Researcher: The target is the MTTase N-terminal domain of tRNA-2-methylthio-N(6)-dimethylallyladenosine synthase from Magnetococcus marinus.

Target sequence: KHLYIKTFGCQMNSYDSTRMADLLGESHAFQSTDDPEKADLIILNTCHIREKAEDKLFSELGRLRPLAERGVILAVGGCVGQAEGRTIFSRAPYVRMVFGPQNYHKLPQMIQRALD

Starting nanobody, numbered sequentially along the chain: EVQLVESGGGLVQAGGSLRLSCAASGFTQPILLRTWYRQAPGKEREWVAAITDGGDTNYADSVKGRFTISRDNSKNTVYLQMNSLKPEDTAVYYCNVRAEDDDDGAIFYWGQGTQVTVSS

Co-folded model of the target and the binder:
């Protein structure tokens, strides 16, 4: 299975993205890819969902929608609270999951629930 | 205990209609999103349609114009009206509910699925 992570914003998100890839490589044997068309799981990792980062996030979610409709698991991580999660599900209901930084250690469990 | 029970599947000729139901029980947290997915043999589970807590609907391009998602809050039930069915709609259809979680995540619940078979 292949994992594509796209990181928006600051350098701390790049560190978190590396940690996420390591966790899922250990738990589910995900291998990283630079090509979203090859991915079974796509994580968009954002530092700031509000303002300009929000526009870029939803533009990218729109671009990835055909992949999500065909079964690719599309997830949004980063600085995401309850209000941002509601907005994401309202505007992009094909997104499978949304999670904040306190939940990164739970990613293997969350992905397993998404896979059935 | 949370339960999702799908019903309404069956065998139908191409061009026909079916209405799926998903009755939900045992929820204590606010429901954010009600979704239908489907899975054909040998394929990944794909997103079909969703309805938000506010009643906004969204559909996969492959079903837009043919399928309608709706809900009845008094019965805690979500429906999928499927019209103009095609053989490629043949799949197990799964109900999915996303509810709020105390940790700013979402709790996912899946039903057992109901088979829809569309013959040519």
């Amino acid at each position: 299975k292949h994992l594509y992570i796209k990181t928006f914003g600051c350098q701390m998100n790049s560190y978190d993205s590396t940690r996420m890839a390591d966790l899922l490589g250990e738990s589910h044997a995900f291998q990283s890819t630079d090509d979203p068309e090859k991915a079974d799981l796509i994580i968009l990792n954002t530092c700031h969902i509000r303002e300009k980062a929000e526009d870029k996030l939803f533009s990218e979610l729109g671009r990835l929608r055909p992949l999500a409709e065909r079964g690719v698991i599309l997830a949004v991580g980063g600085c995401v609270g309850q209000a941002e999660g509601r907005t994401i599900f309202s505007r992009a209901p094909y997104v499978r999951m949304v999670f904040g930084p306190q939940n990164y250690h739970k990613l293997p469990q969350m992905i397993q629930r998404a896979l059935d | 205990e949370v339960q999702l029970v799908e019903s309404g599947g069956g065998l139908v000729q191409a061009g026909g209609s079916l209405r799926l139901s998903c009755a939900a029980s045992g929820f204590t947290q606010p429901i954010l999103l009600r979704t239908w997915y489907r899975q054909a043999p040998g394929k990944e589970r794909e997103w079909v349609a969703a309805i938000t807590d506010g009643g906004d609907t969204n559909y996969a391009d492959s079903v837009k114009g043919r399928f309608t998602i709706s809900r009845d809050n008094s019965k805690n039930t979500v429906y999928l009206q499927m019209n103009s069915l095609k053989p490629e709609d043949t799949a197990v259809y799964y109900c999915n509910v996303r509810a709020e979680d105390d940790d700013d995540g979402a709790i996912f619940y899946w039903g057992q699925g109901t088979q829809v078979t569309v013959s040519s």

Modeller: All structures and binding changes here come from computed predictions of each variant's interface, not from measurement.

Researcher: The first trial is Tyr59→Phe in CDR2, where the backbone hydrogen-bonds to target Arg65. What does it do to predicted binding?

Modeller: It leaves predicted binding essentially unchanged. Phe59 keeps the same bond, which probably survives because it never needed the tyrosine hydroxyl. The starting design remains the baseline.

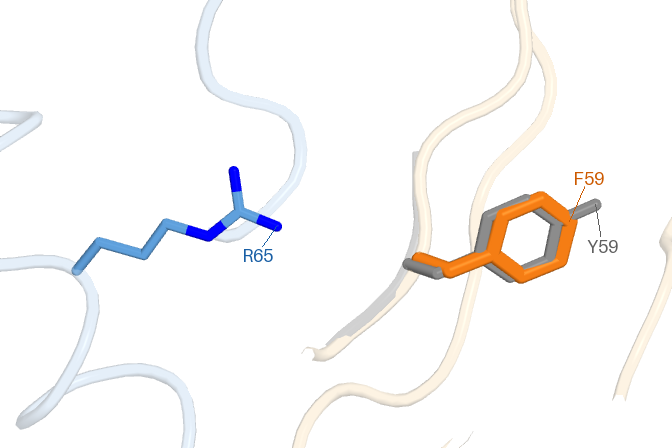
Tyr59→Phe beside target Arg65, with the old side chain gray, the new one orange and target residues blue. Here and below, any dashes link polar atoms that lie close in one sampled model; the discussion ignores those that don't recur across predictions.

Researcher: Ala106 in CDR3 rests against target Phe89. Does Ala106→Asn show enhanced predicted affinity over the baseline?

Modeller: No, comparable, so alanine stays. Asn106 still meets Phe89, reaches target Met97 and hydrogen-bonds to the backbone of target Val98. Binder Leu33 loses its contact with Phe89, which may offset those additions.

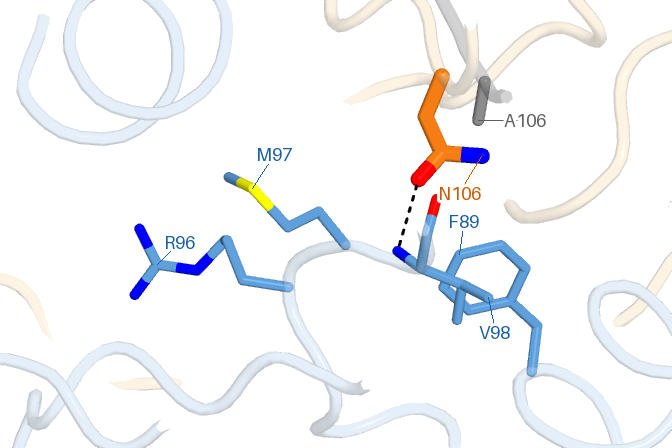
Ala106→Asn with target Phe89, Arg96, Met97 and Val98.

Researcher: Asn58 in CDR2 hydrogen-bonds to target Arg65 and lies against target Pro93. Quick check on Asn58→Asp: predicted gain, loss or wash?

Modeller: A predicted gain, and it becomes the baseline. Asp58 keeps the Pro93 contact and forms a salt bridge with Arg65, so a similar shape with a complementary charge is the likely benefit. Binder Trp47 also adds hydrogen bonds to the backbone at target Glu69 and Pro93, and binder Lys64 no longer sits near the like-charged Arg65.

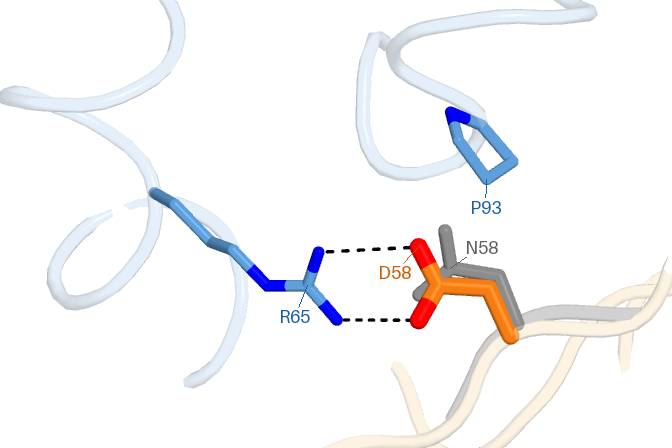
Asn58→Asp with target Arg65 and Pro93.

Researcher: Glu100 in CDR3 makes a salt bridge with target Arg86. Is Glu100→Tyr expected to retain less affinity than the baseline?

Modeller: No, it is expected to retain about the same. Tyr100 gives up the bridge and lies against target Gly81 and Gln82. Binder Asp53 pairs with Arg86 instead, which may compensate. Glutamate stays.

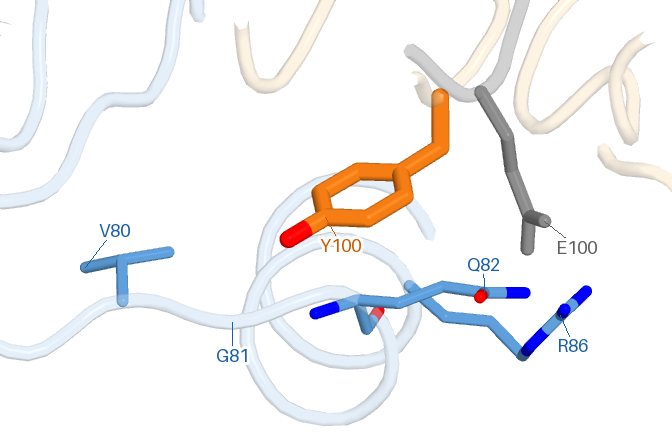
Glu100→Tyr with target Val80, Gly81, Gln82 and Arg86.

Researcher: The next trial combines Leu32→Tyr in CDR1 with Arg98→Thr and Asp104→Arg in CDR3. On the target, Leu32 touches Arg86 and Phe89, Arg98 touches Phe89 and Arg96 and bonds to the latter's backbone, and Asp104 hydrogen-bonds to Asn103. What happens to binding?

Modeller: Predicted binding is severely impaired, and all three are dropped. The nanobody has no reliable placement, so there are no new contacts to read. Threonine may be too short, tyrosine too bulky, or arginine repelled by target Lys106, but the trial cannot separate these possibilities.

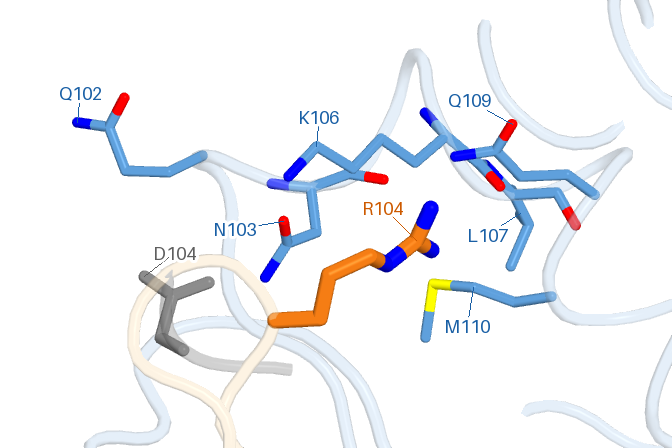
Asp104→Arg, with the variant overlaid on the earlier pose, near target Gln102, Asn103 and Lys106.

Researcher: Now Arg98→Trp alone, replacing the residue that spans target Phe89 and Arg96. Is predicted affinity enhanced?

Modeller: No, greatly diminished, and the binding geometry becomes uncertain. A broad, rigid ring probably cannot fit where a slender, flexible chain does, and it also removes the positive charge. Arginine stays.

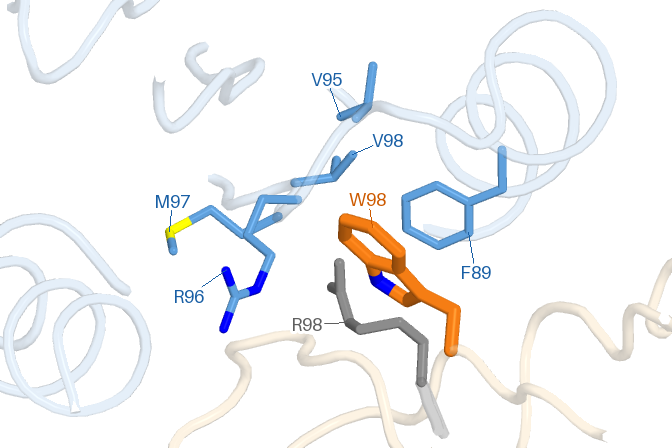
Arg98→Trp with target Phe89, Val95, Arg96, Met97 and Val98.

Researcher: In the current baseline, Ala106 only grazes target Val98. Is Ala106→Ser a gain, loss or wash?

Modeller: A predicted wash, so it is not kept. Ser106 settles against target Phe89. With alanine, asparagine and serine performing alike, this position seems tolerant of modestly sized side chains, polar or not.

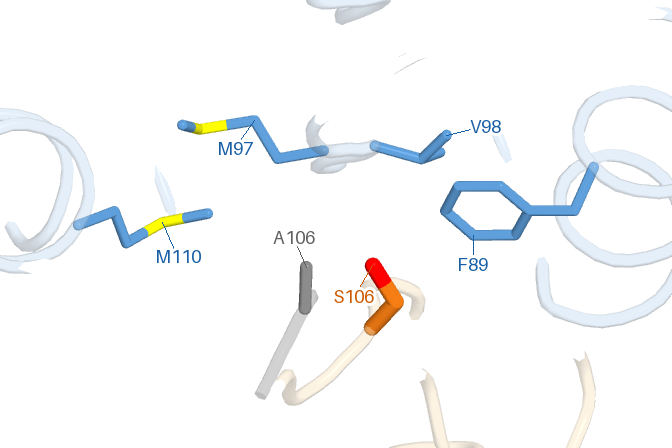
Ala106→Ser with target Phe89, Met97, Val98 and Met110.

Researcher: Ala99 in CDR3 has no consistent contact with the target. Does Ala99→Leu retain less affinity than the baseline?

Modeller: No, it is predicted to hold more, and Leu99 is carried forward. It makes no consistent target contact either, and binder Tyr37 loses its hydrogen bond and packing with target Arg96. The contacts don't explain the gain, though leucine might help support the loop's shape.

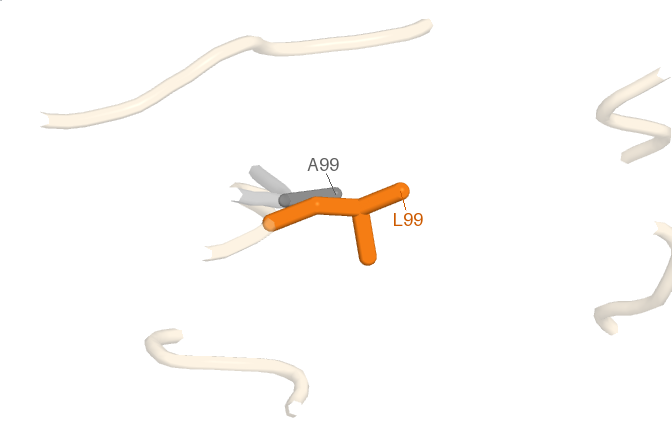
Ala99→Leu, with no target residue close enough to be drawn.

Researcher: Asp102 in CDR3 hydrogen-bonds to target Gln82. What does Asp102→Glu do?

Modeller: Modelled binding stays about level. The longer acid only brushes Gln82, while binder Tyr37 regains contact with target Arg96. That suggests the Gln82 bond is dispensable. The baseline keeps aspartate.

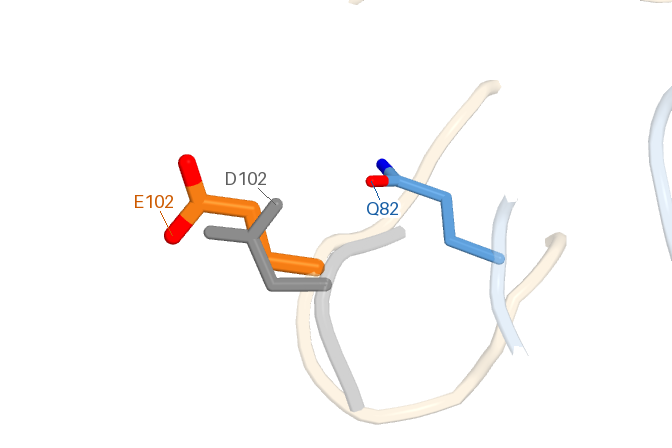
Asp102→Glu beside target Gln82.

Researcher: Next come Arg98→Phe, Asp101→Gln and Gly105→Tyr together, all in CDR3. Arg98 meets target Phe89 and bonds to the Arg96 backbone, while Asp101 and Gly105 only skim target Gln82 and Val98, respectively. Is affinity enhanced?

Modeller: No, predicted affinity is much diminished, and no dependable complex emerges. A ring at position 98 is a suspect, given the tryptophan result, but either of the other substitutions could contribute. None is kept.

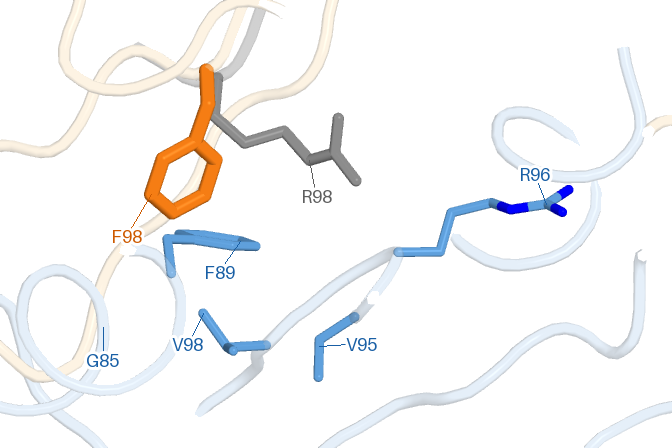
Arg98→Phe, with the variant overlaid on the earlier pose, near target Phe89, Val95 and Arg96.

Researcher: What about Leu32→Arg alone, where leucine nestles against target Arg86 and Phe89: gain, loss or wash?

Modeller: A large predicted loss, with no trustworthy binding arrangement. The substitution would put a positive charge beside Arg86 and remove a compact hydrophobic side chain, and either could account for the result. Leucine stays.

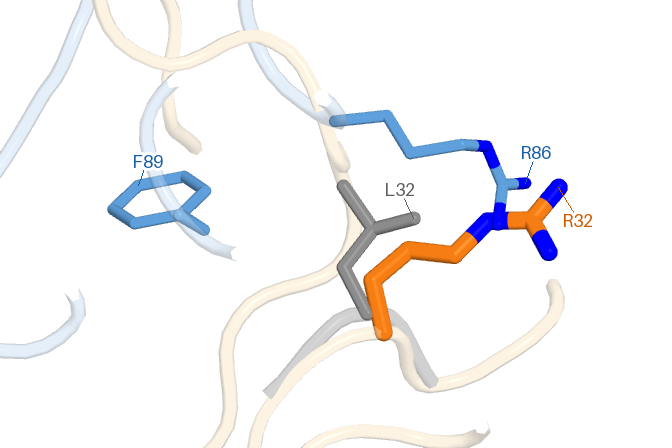
Leu32→Arg, with the variant overlaid on the earlier pose, beside target Arg86 and Phe89.

Researcher: This trial combines Leu32→Ile, Asp58→Asn and Arg98→Lys. On the target, Leu32 contacts Arg86 and Phe89, Asp58 pairs with Arg65 and touches Pro93, and Arg98 engages Phe89 and the Arg96 backbone. Does the variant retain less affinity?

Modeller: No, it holds more in the prediction, and all three enter the baseline. Ile32 touches Arg86 alone, Asn58 returns to a hydrogen bond with Arg65 while keeping Pro93, and Lys98 keeps Phe89 without the backbone bond. Elsewhere, binder Tyr37, Glu44 and Asp104 pick up contacts with target Arg96, Gly71 and Phe99, respectively, while binder Glu46 leaves target Arg70.

These conservative substitutions may let the interface settle differently, but none can be credited individually. Asp58 helped earlier, so its reversal may simply be outweighed.

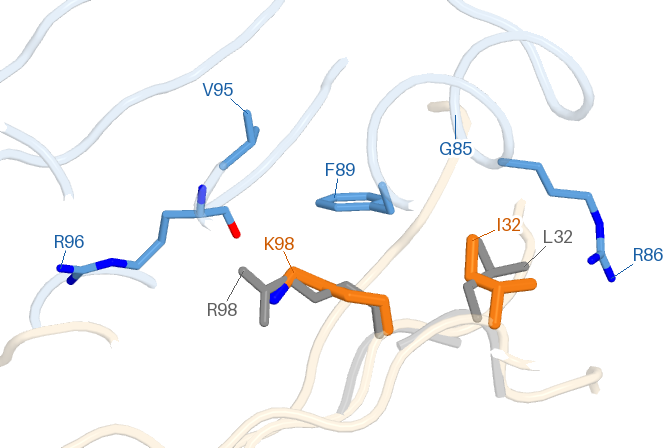
Arg98→Lys and Leu32→Ile with target Arg86, Phe89, Val95 and Arg96.

Researcher: Lys98 now lies against target Phe89. What does Lys98→Leu do to binding?

Modeller: It sharply impairs predicted binding and leaves the nanobody's position unresolved, so lysine stays. Hydrophobicity alone seems insufficient here. Arginine and lysine share length, flexibility and a positive charge, which can interact favorably with an aromatic ring, and leucine lacks that combination.

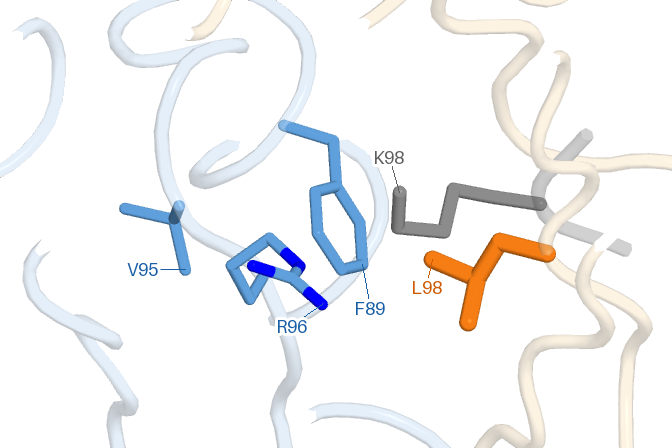
Lys98→Leu with target Phe89, Val95 and Arg96.

Researcher: Pro30 in CDR1 makes only glancing contact with target Arg86. Does Pro30→Leu enhance affinity?

Modeller: No, predicted affinity is comparable. Leu30 is just as peripheral to Arg86, which probably explains the indifference. Proline stays.

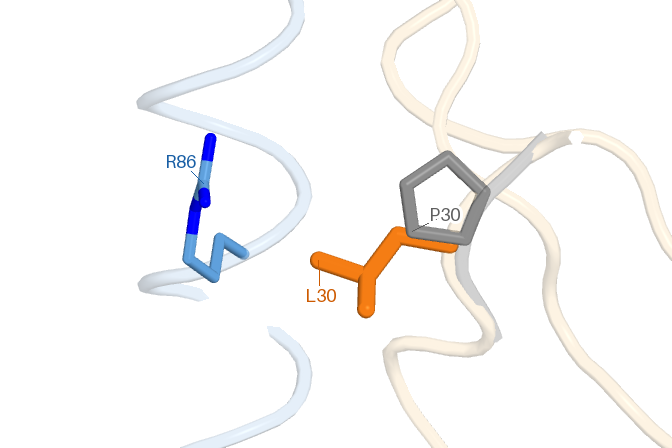
Pro30→Leu beside target Arg86.

Researcher: Now Leu33→Phe in CDR1, together with Asn58→Arg and Lys98→Gly. On the target, Leu33 touches Phe89 and Pro93, Asn58 bonds to Arg65 and touches Pro93, and Lys98 meets Phe89. Gain, loss or wash?

Modeller: A heavy predicted loss, with no credible docking, so the baseline stands. Glycine removes the side chain at 98, arginine would face the like-charged Arg65, and phenylalanine might crowd its neighbors. Their separate effects are unknown.

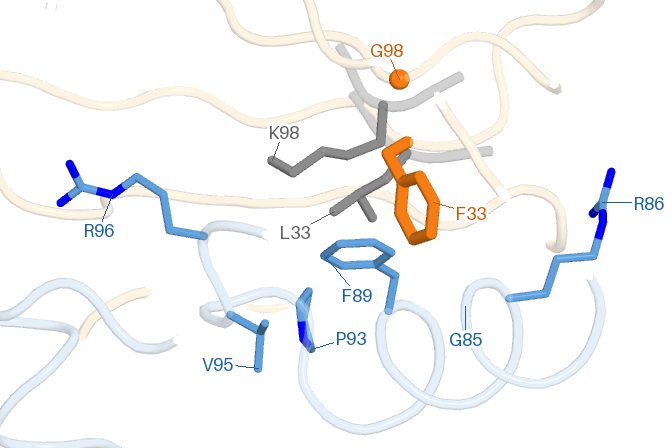
Leu33→Phe and Lys98→Gly, with the variant overlaid on the earlier pose, near target Phe89, Pro93 and Arg96.

Researcher: Gly105 in CDR3 lightly brushes target Val80, Gly81, Gln82, Gly85 and Val98. Does Gly105→His retain less affinity than the baseline?

Modeller: Yes, it is predicted to retain less, so glycine stays. His105 presses against Val80 and Gly81 and hydrogen-bonds to the Val80 backbone. However, binder Asp104 loses its contact with target Phe99 and its bond to the backbone of target Gly100. The added bulk seems to win local contacts by displacing its neighbor.

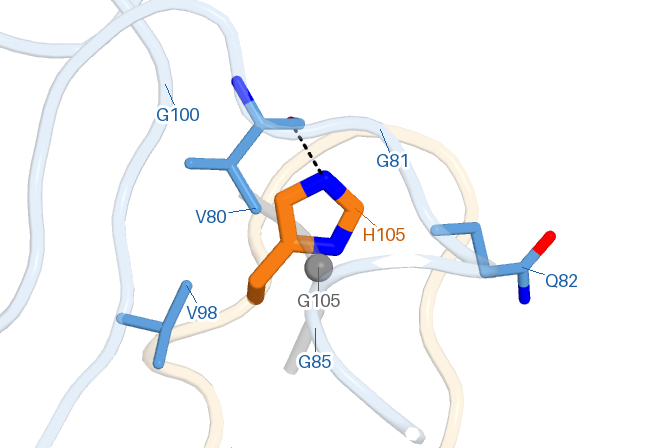
Gly105→His with target Val80, Gly81, Gln82, Gly85, Val98 and Gly100.

Researcher: Which design comes out best overall?

Modeller: The one carrying Leu32→Ile, Arg98→Lys and Ala99→Leu, with position 58 back at its original asparagine. It is predicted to bind far better than the start, and its interface is modelled with confidence.

Final sequence: EVQLVESGGGLVQAGGSLRLSCAASGFTQPIILRTWYRQAPGKEREWVAAITDGGDTNYADSVKGRFTISRDNSKNTVYLQMNSLKPEDTAVYYCNVKLEDDDDGAIFYWGQGTQVTVSS

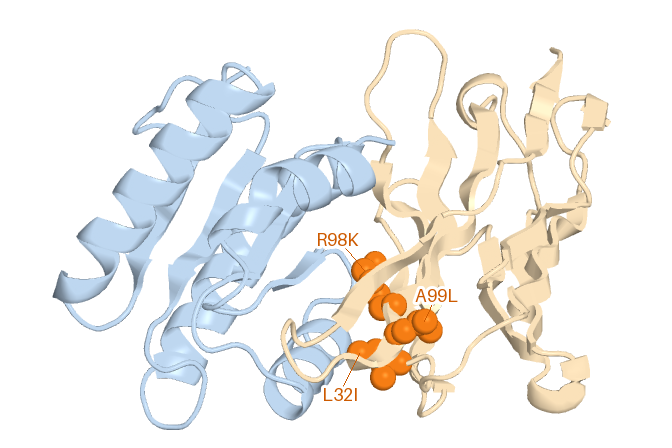
The whole final complex, with the target pale blue, the binder pale orange and side chains that differ from the start as orange spheres.

Researcher: So what does this target want from a binder?

Modeller: The predictions favor close packing around target Arg86, Phe89 and Pro93, supplied by binder positions 32, 33 and 98. They prefer a branched hydrophobic residue at 32 and a long, flexible, positive one at 98. Position 33 holds leucine, though it is never varied alone. At 58, aspartate or asparagine suits target Arg65, and leucine at 99 helps without consistently touching the target.

The framework contributes too, although no trial varies it. Binder Trp47 covers target Arg65, Glu69, Pro93 and Tyr94, and binder Tyr37 and Arg45 meet target Arg96. Among the loops, binder Asp53 and Glu100 pair with target Arg86, Asp104 engages target Phe99, Gly100 and Asn103, and Phe108 rests on target Met97, Arg113 and Ala114.

Positions 30, 59, 100, 102 and 106 tolerate the substitutions tried, without predicted benefit. The predictions argue against arginine at 32, tryptophan or leucine at 98, and histidine at 105, where glycine appears to leave the room that binder Asp104 needs to keep its contacts.